The target is a putative transglycosylase from Acetoanaerobium, perhaps one domain of the full protein: MKRIMIILFIGLILFLGYKSEPKLLLFIKYPQQYKEYVFKYSDLYQIEDELIFSIIKAESNFYPYAKSKKEAKGLMQIIDKTWSWGCSELESPTMNYYNIEDNIKVGTWYMRKLINEFGSEELAVLAYNAGSGNVNAWISKGYLSDTDYTKWEIPFEESKAYINKVMSYRNKYALIYE
The starting binder is a minibinder of 72 residues: WRRRRRLRKAIRRQVREQRRRAMFALAAQLHQANQSSSSSQAEQNAEEFRRRVQAINQQVQQQAERALAQLD

Here is the predicted structure of the unmutated complex.
Amino acid sequence: MKRIMIILFIGLILFLGYKSEPKLLLFIKYPQQYKEYVFKYSDLYQIEDELIFSIIKAESNFYPYAKSKKEAKGLMQIIDKTWSWGCSELESPTMNYYNIEDNIKVGTWYMRKLINEFGSEELAVLAYNAGSGNVNAWISKGYLSDTDYTKWEIPFEESKAYINKVMSYRNKYALIYE
Amino acid sequence: WRRRRRLRKAIRRQVREQRRRAMFALAAQLHQANQSSSSSQAEQNAEEFRRRVQAINQQVQQQAERALAQLD
């Protein structure tokens, strides 16, 4: 008797919580961790903060000490070549990949460079994963000319999955936080 | 601050969409030009595409700065 009542009560509480707070589960799945730094550098580099959160989620799931087998490091998974370029151009040689602010600053700066190079956020997101050289080659071959990025002929399956994931997250962030 | 930030985001979103349309129009022109080009001419076409992308980025950025200045 009492165990059945407890189970039904817990079930009722979970049902009412689910019905009353559907957005709470989305806030957990799509967090805005470190938003003070994301807002700061998205404003500085004139990039939508939803895109920066989406890249952080796709690259590290907000784990600031992430390190890949290919030596990509930190929240935005920045490789040494890009990091060195950022430190030099930003005249900040003492930045650290695992510092939350520094990694977001360099990663957001790098996205600005890619948007300037390619002129679209979709091409820039692809280049963030695949590299500018590959994306330039694919543009010249006509693989990326459709306005619908889901129709692009992306040779690397990882990079195809990456842009689909990031753009899906961006749409989620735009819906949840506006 | 919050309302002003939302207005700035709306302007940036509209500018982003305008830039995106212009870039894909250029990409379509590059693709069409390369269908009738040799491999060496295709490389020259790609370099011209990159130069025109930079020019559009400068124009669009200037338009965005003027629009944002009118908010402040």
């Amino acid at each position: 008797m009492k165990r059945i009542m407890i189970i039904l009560f817990i079930g009722l509480i979970l049902f009412l919580g689910y019905k009353s707070e559907p957005k709470l589960l989305l806030f957990i799945k799509y967090p805005q961790q470190y938003k003070e730094y994301v807002f700061k550098y998205s404003d500085l580099y004139q990039i939508e903060d939803e895109l920066i959160f989406s890249i952080i989620k796709a690259e590290s799931n907000f784990y600031p000490y992430a390190k890949s087998k290919k030596e990509a490091k930190g929240l935005m998974q920045i490789i040494d070549k890009t990091w060195s370029w950022g430190c030099s151009e930003l005249e900040s040689p003492t930045m650290n990949y695992y510092n939350i602010e520094d990694n977001i600053k360099v990663g957001t700066w790098y996205m600005r460079k890619l948007i300037n190079e390619f002129g679209s956020e979709e091409l820039a997101v692809l280049a963030y994963n695949a590299g500018s050289g590959n994306v330039n080659a694919w543009i010249s071959k006509g693989y990326l000319s459709d306005t619908d990025y889901t129709k692009w002929e992306i040779p690397f399956e990882e990079s195809k999955a990456y842009i689909n994931k990031v753009m899906s997250y961006r749409n989620k962030y735009a819906l949840i936080y506006e | 601050w919050r309302r002003r930030r939302r207005l700035r985001k709306a302007i940036r979103r509209q500018v982003r969409e305008q830039r995106r349309r212009a870039m894909f129009a250029l990409a379509a022109q590059l693709h069409q030009a390369n269908q009738s080009s040799s491999s060496s001419q295709a490389e020259q076409n790609a370099e011209e595409f990159r130069r025109r992308v930079q020019a559009i980025n400068q124009q669009v950025q200037q338009q965005a700065e003027r629009a944002l200045a009118q908010l402040d």

The patch of the target at issue is built from helices and the loops between them. Much of it is acidic: D43, E48, D49, E50, E117, E121 and E122 all carry negative charge. Between and beside them lie nonpolar residues such as F39, I115, F118, L123, I139 and W152, and uncharged polar ones such as Q46, N116, N136, S140 and S145. Two positive residues, R112 and R170, sit there too.

The binder is two helices joined by a serine-rich loop. For the starting design, modelling gives no placement reliable enough to read contacts from. All structures here are computed, and whether each edit helps or hurts binding is likewise a computer prediction that no experiment has checked.

Each round tries one or more edits on the best design so far, called the parent. Try to answer before reading on.

Round 1 edits two residues of helix 1, R5→Q + F24→Y. Does this pair make the binder stick better to the target?

Result: No, it is predicted to make binding worse, so the parent stays. Neither the old nor the new side chains have a dependable position, so no contact can be compared. One possible reason is that Q5 gives up a positive charge that could suit an acidic target. Y24 also adds a polar hydroxyl to an aromatic ring, and the round cannot separate the two edits.

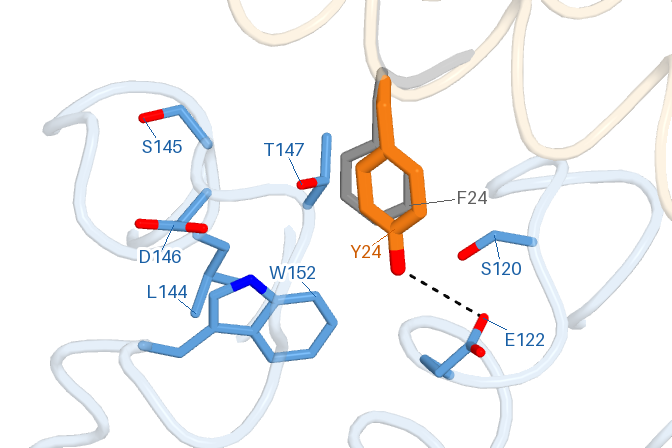
F24→Y, old side chain gray and new one orange, with the target's S120, E122, L144, S145, D146, T147 and W152 in blue. The close-ups each come from a single predicted structure, whose polar contacts are dashed; the text counts only contacts that most of the models share.

Round 2 makes four edits along helix 1: R5→Q + R13→D + R16→Y + L30→F. Is this variant a stronger binder than the parent?

Result: No, it is predicted to be a weaker binder, and none of the four edits is kept. Again there is no trustworthy pose before or after. Together the edits remove three positive charges and add a negative one, which plausibly suits an acidic surface poorly. L30→F merely trades one nonpolar side chain for a larger one, and its own effect is hidden.

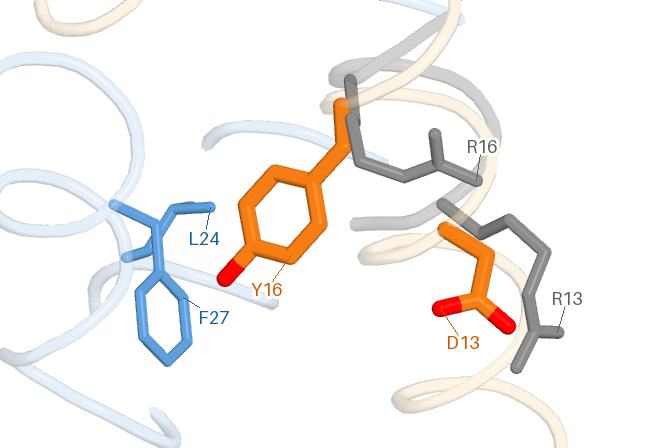
R16→Y and R13→D, with the old binder laid onto the new pose and the target's L24 and F27 drawn.

Round 3 shrinks two arginines of helix 1, R12→G + R20→A. Claim: this variant and the parent bind the target about equally. True or false?

Result: False; the variant is predicted to bind worse, and the parent is unchanged. The model still offers no dependable contacts at either position. G12 has no side chain beyond a hydrogen and A20 has only a methyl group, so a loss of reach and bulk may be to blame. How the loss divides between the two positions is unknown.

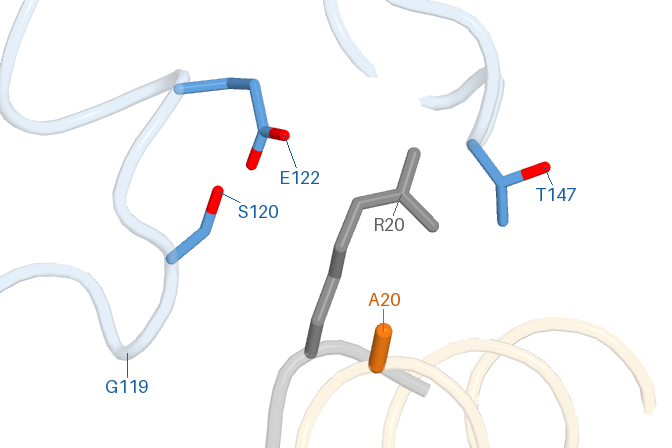
R20→A, with the target's G119, S120, E122 and T147.

Round 4 moves to helix 2 with a single edit, Q61→H. Does it enhance binding of the binder to the target?

Result: No, binding is predicted to be essentially unaltered, and Q61 remains. No reliable contact is available for either residue. Both side chains are polar and can form hydrogen bonds, which may be why the swap matters little.

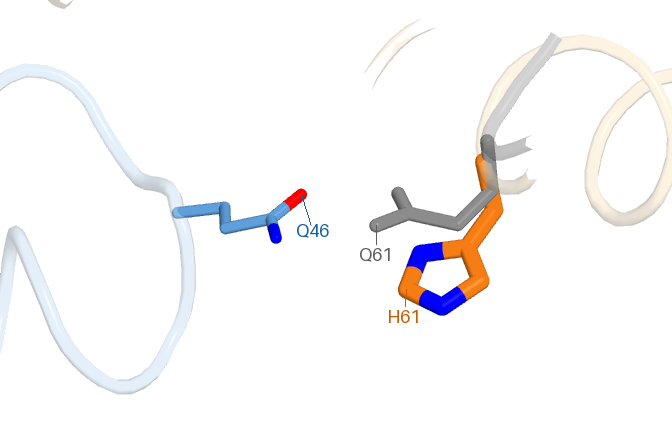
Q61→H, with the target's Q46.

Round 5 returns to helix 1 with four edits: R12→Y + R20→Q + F24→L + N34→L. Does this set make the binder stick better?

Result: No, binding is predicted to stay roughly where it was, and the parent is retained. With no confident placement, the contacts cannot explain why. The set removes two positive charges and an aromatic ring while adding nonpolar surface at 34. Gains and losses could be cancelling, so this does not show that each edit is harmless alone.

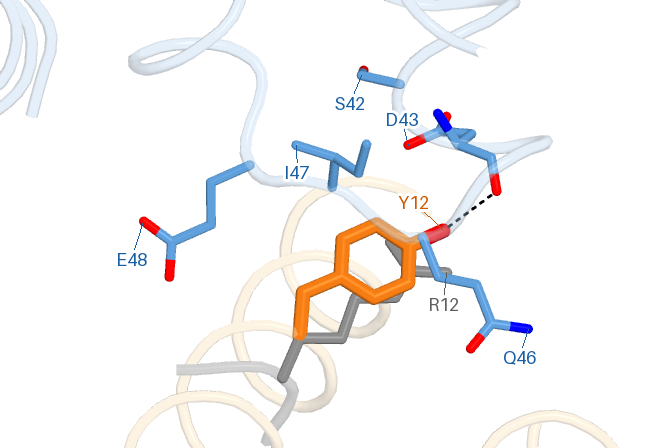
R12→Y, with the target's S42, D43, Q46, I47 and E48.

Round 6 makes one edit in the middle of helix 2, N57→V. Is the variant a stronger binder?

Result: Yes, it is predicted to be far stronger, and V57 is carried forward. N57 had no dependable position in the parent, so there is no "before" to compare. In the new model, V57 rests against the target's N116. Valine is nonpolar where asparagine is polar, so it probably pays less to leave water when the surfaces close.

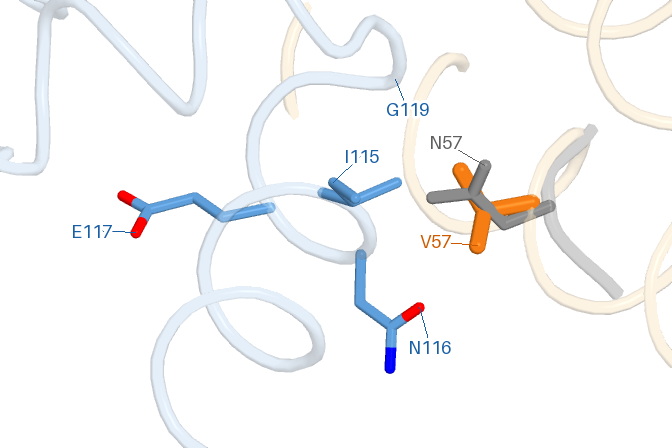
N57→V, with the target's I115, N116, E117 and G119.

Round 7 edits helix 1 of the new parent, R12→L. Claim: the variant and the parent bind about equally. True or false?

Result: False; the variant is predicted to bind better, and L12 joins V57 in the parent. R12 had a salt bridge with the target's D43, a hydrogen bond to that residue's backbone, and packing against Q46. L12 keeps only the packing. Nearby, however, the binder's R8 takes up a salt bridge with D43 and L68 packs on Q46, while R19 trades its salt bridge with E121 for packing on I115. It seems that D43 does not need its positive partner to come from position 12, leaving that position free for a nonpolar side chain.

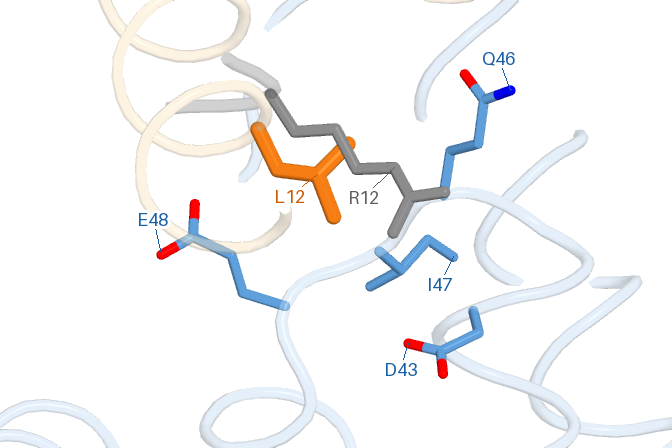
R12→L, with the target's D43, Q46, I47 and E48.

Round 8 revisits the same position with L12→K. Does the edit enhance binding?

Result: No, it is predicted to reduce binding by a large margin, and L12 stays. K12 gains a salt bridge with the target's D43 and a hydrogen bond to the backbone of S42, but loses the packing on Q46. The binder's R8 also lets go of D43, although R19 regains E121. As with R12, a charge here appears to duplicate what R8 can supply, at the cost of nonpolar contact.

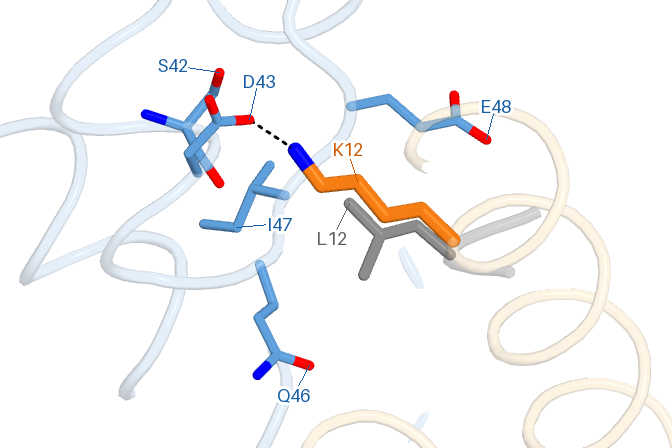
L12→K, with the target's S42, D43, Q46, I47 and E48.

Round 9 trims helix 1 further along, A27→G. Does it make the binder stick better?

Result: No, it is predicted to make binding worse, and A27 is kept. A27 makes only a light contact with the target's S145, and G27 holds no lasting contact at all. Elsewhere, the binder's R16 now lies against the target's R170, a neighbor of the same charge. The likeliest reason is simple size: glycine lacks the methyl group that reached S145.

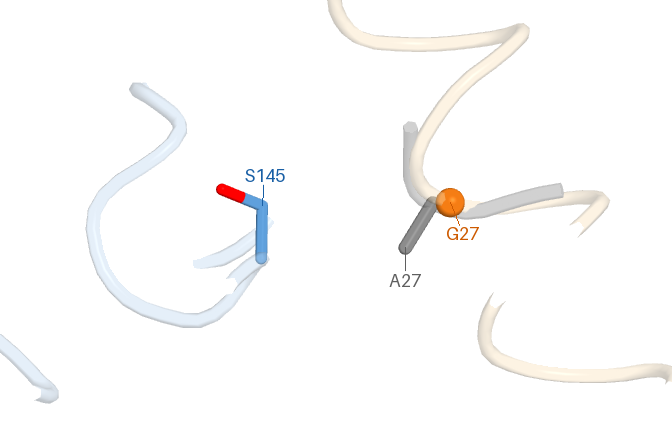
A27→G, with the target's S145.

Round 10 pairs an edit in helix 1 with one near the end of helix 2, M23→V + E65→T. Is the variant a stronger binder?

Result: Yes, it is predicted to be far stronger, and both edits enter the parent. M23 packed on the target's G119; V23 packs on both F118 and G119. E65 only grazed Q46, while T65 forms a hydrogen bond with it. The binder's F24 also shifts from D146 to L123, and R19 leaves I115. Removing a negative charge from a binder that faces an acidic target may help, but the edits came together and neither can claim the gain.

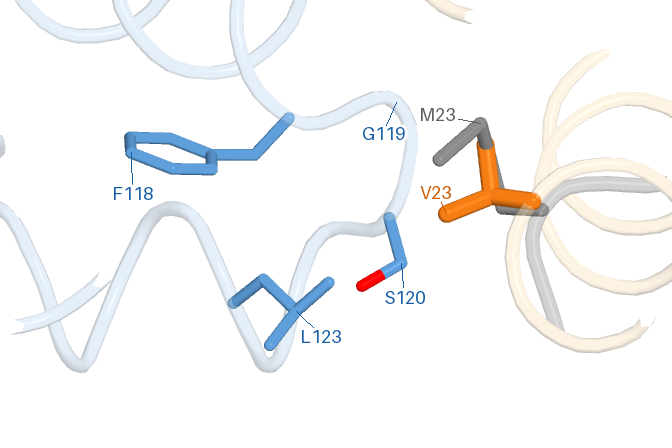
M23→V, with the target's F118, G119, S120 and L123.

Round 11 edits the start of helix 2, A46→R. Claim: the variant and the parent bind about equally. True or false?

Result: False; the variant is predicted to bind worse, and A46 stays. The small A46 makes slight contact with the target's S140, and the longer R46 packs on it more fully. More contact does not mean a better prediction here. Perhaps the arginine's charge is the trouble, since it gains no acidic partner in the model.

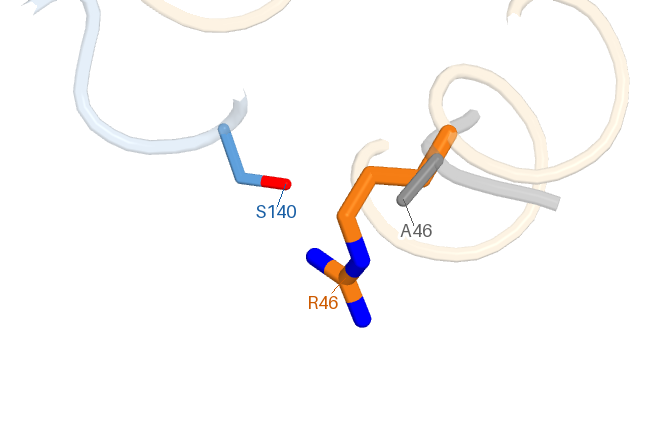
A46→R, with the target's S140.

Round 12 replaces an aromatic residue of helix 1, F24→M. Does the edit enhance binding?

Result: No, binding is predicted to be unaltered, and F24 is kept. F24 packs on the target's S120, L123, T147 and W152. M24 keeps T147 and W152, gives up S120 and L123, and picks up S145. Around it, the binder's R16 moves against R170 and R20 loses its packing on E122. Both side chains are large and nonpolar, which probably lets either one fill this spot.

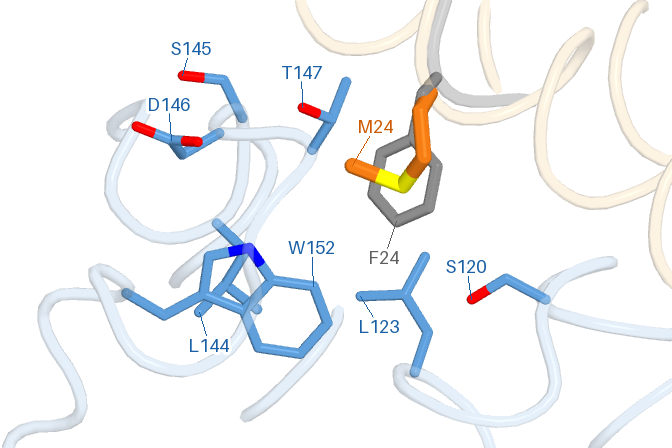
F24→M, with the target's S120, L123, L144, S145, D146, T147 and W152.

Round 13 makes a subtle change near the end of helix 2, L68→I. Does it make the binder stick better?

Result: No, binding is predicted to stay roughly where it was, and L68 remains. L68 packs on the target's Q46, while I68 touches it only lightly. The binder's R8 also loses a hydrogen bond to the backbone of D43. The two side chains match in size and polarity, so a small effect is unsurprising.

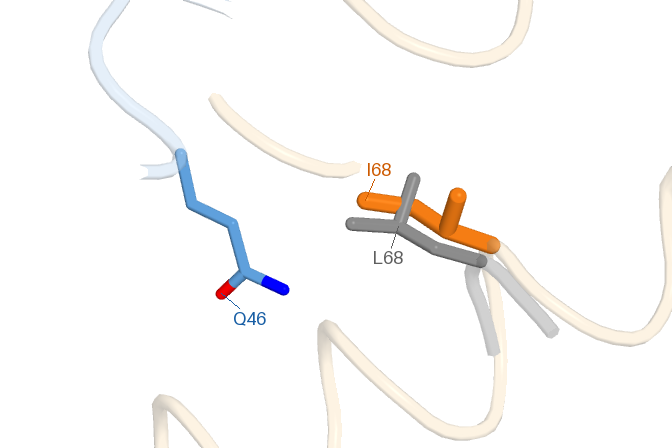
L68→I, with the target's Q46.

Round 14 swaps one positive residue of helix 2 for another, R50→K. Is the variant a stronger binder?

Result: No, it is predicted to bind about as well, and R50 stays for now. R50 brushes the target's N136, whereas K50 packs against it. The charge is the same and the partner is uncharged, so the closer contact may simply be worth little.

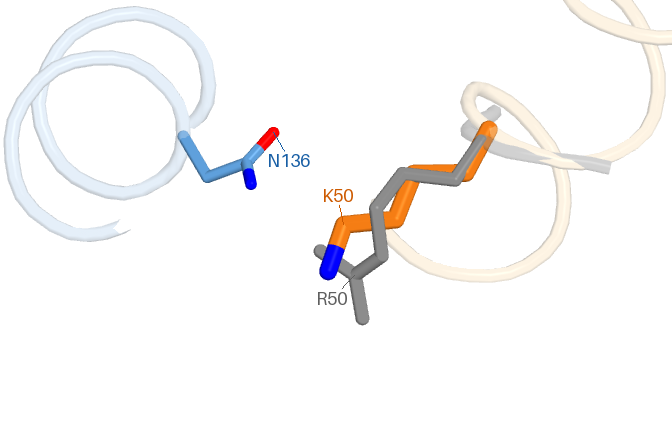
R50→K, with the target's N136.

Round 15 cuts back a long side chain in helix 1, R20→S. Claim: the variant and the parent bind about equally. True or false?

Result: True, about equally, as far as the prediction goes, and R20 is retained. R20 has a salt bridge with the target's E122, packs on E122 and S120, and makes a hydrogen bond to the backbone of T147. S20 keeps only faint contact with G119, S120 and E122. The contacts alone do not explain why so much can go at so little predicted cost.

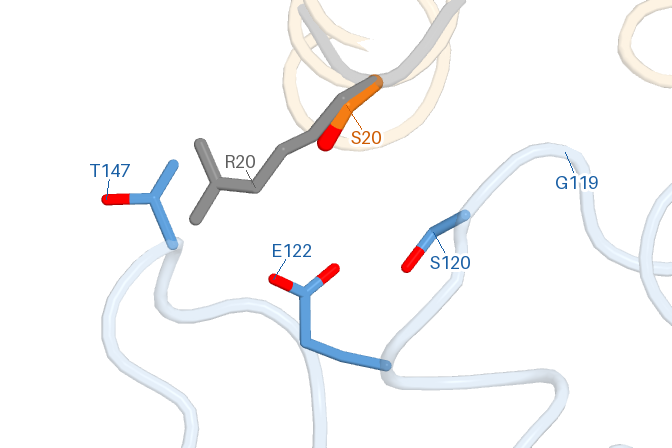
R20→S, with the target's G119, S120, E122 and T147.

Round 16 combines four edits, two in each helix: R13→K + A27→V + A46→M + R50→K. Does the set enhance binding?

Result: Yes, it is predicted to enhance binding, and all four edits are adopted. K13 touches the target's E48 as lightly as R13 did. V27 packs on S145, which A27 only grazed, and the binder's H31 now packs there too. M46 reaches N136, I139 and S140, where A46 barely met S140. K50 packs on N136, as it did alone in round 14 without a predicted gain. Added nonpolar bulk at 27 and 46 is a reasonable explanation, but the round does not isolate it.

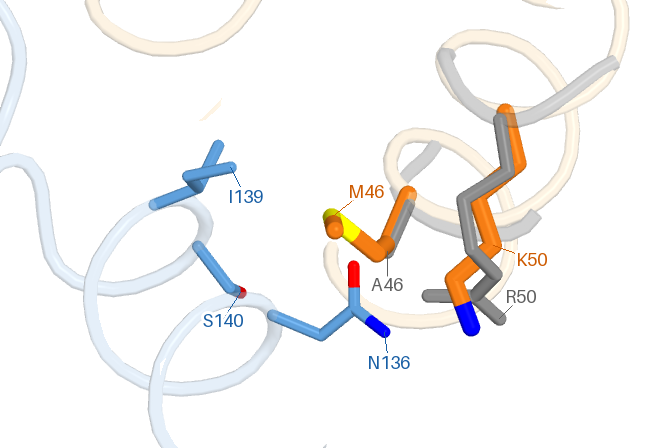
A46→M and R50→K, with the target's N136, I139 and S140.

The best design overall is this one, carrying N57→V, R12→L, M23→V, E65→T, R13→K, A27→V, A46→M and R50→K. It is predicted to bind far better than the start, in a confidently modelled pose: WRRRRRLRKAILKQVREQRRRAVFALVAQLHQANQSSSSSQAEQNMEEFKRRVQAIVQQVQQQATRALAQLD

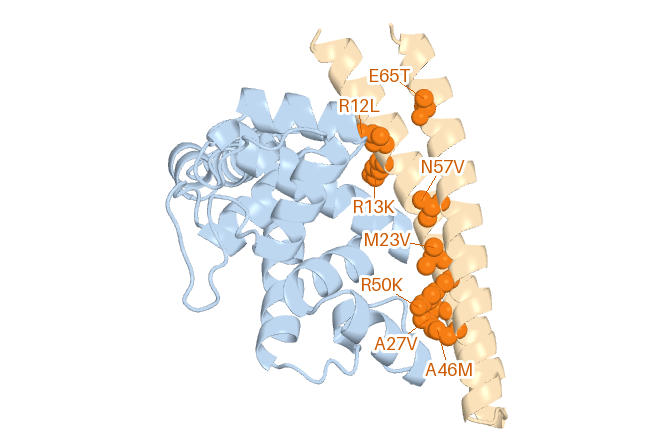
The whole final complex, target pale blue and binder pale orange, with side chains that differ from the start as orange spheres.

What does this target want from a binder? The predictions favor a positive edge on helix 1 facing the target's acids. In the final model, R5 pairs with D43 and D49, R8 with D43, K9 with D49 and E50, and R16 with E48 and E121. Losing charge at 5 and 16 appears only in sets predicted to be worse, so their separate worth is unproven. R20 pairs with E122, yet serine does about as well there.

Beside that edge, the predictions favor nonpolar side chains. Position 12 wants leucine over arginine or, more clearly, lysine. Position 57 favors valine over asparagine. Position 24 accepts phenylalanine or methionine, and 68 accepts leucine or isoleucine. V23, V27 and M46 fit the same pattern, though their gains came in company. L30, F49 and V53 also pack on the target in the final model, but no round tests them alone. A few polar contacts complete the interface: N34 with the backbone of S140, and Q61 and T65 with Q46.

The predictions advise against glycine at 27, arginine at 46 and a charge at 12. It also seems prudent not to crowd the target's R112 and R170 with more positive charge, since R19 and R16 already lie close to them. Above all, a new salt bridge or a fuller contact is no guarantee of a better predicted binder: K12 and R46 each gain contact and still fare worse.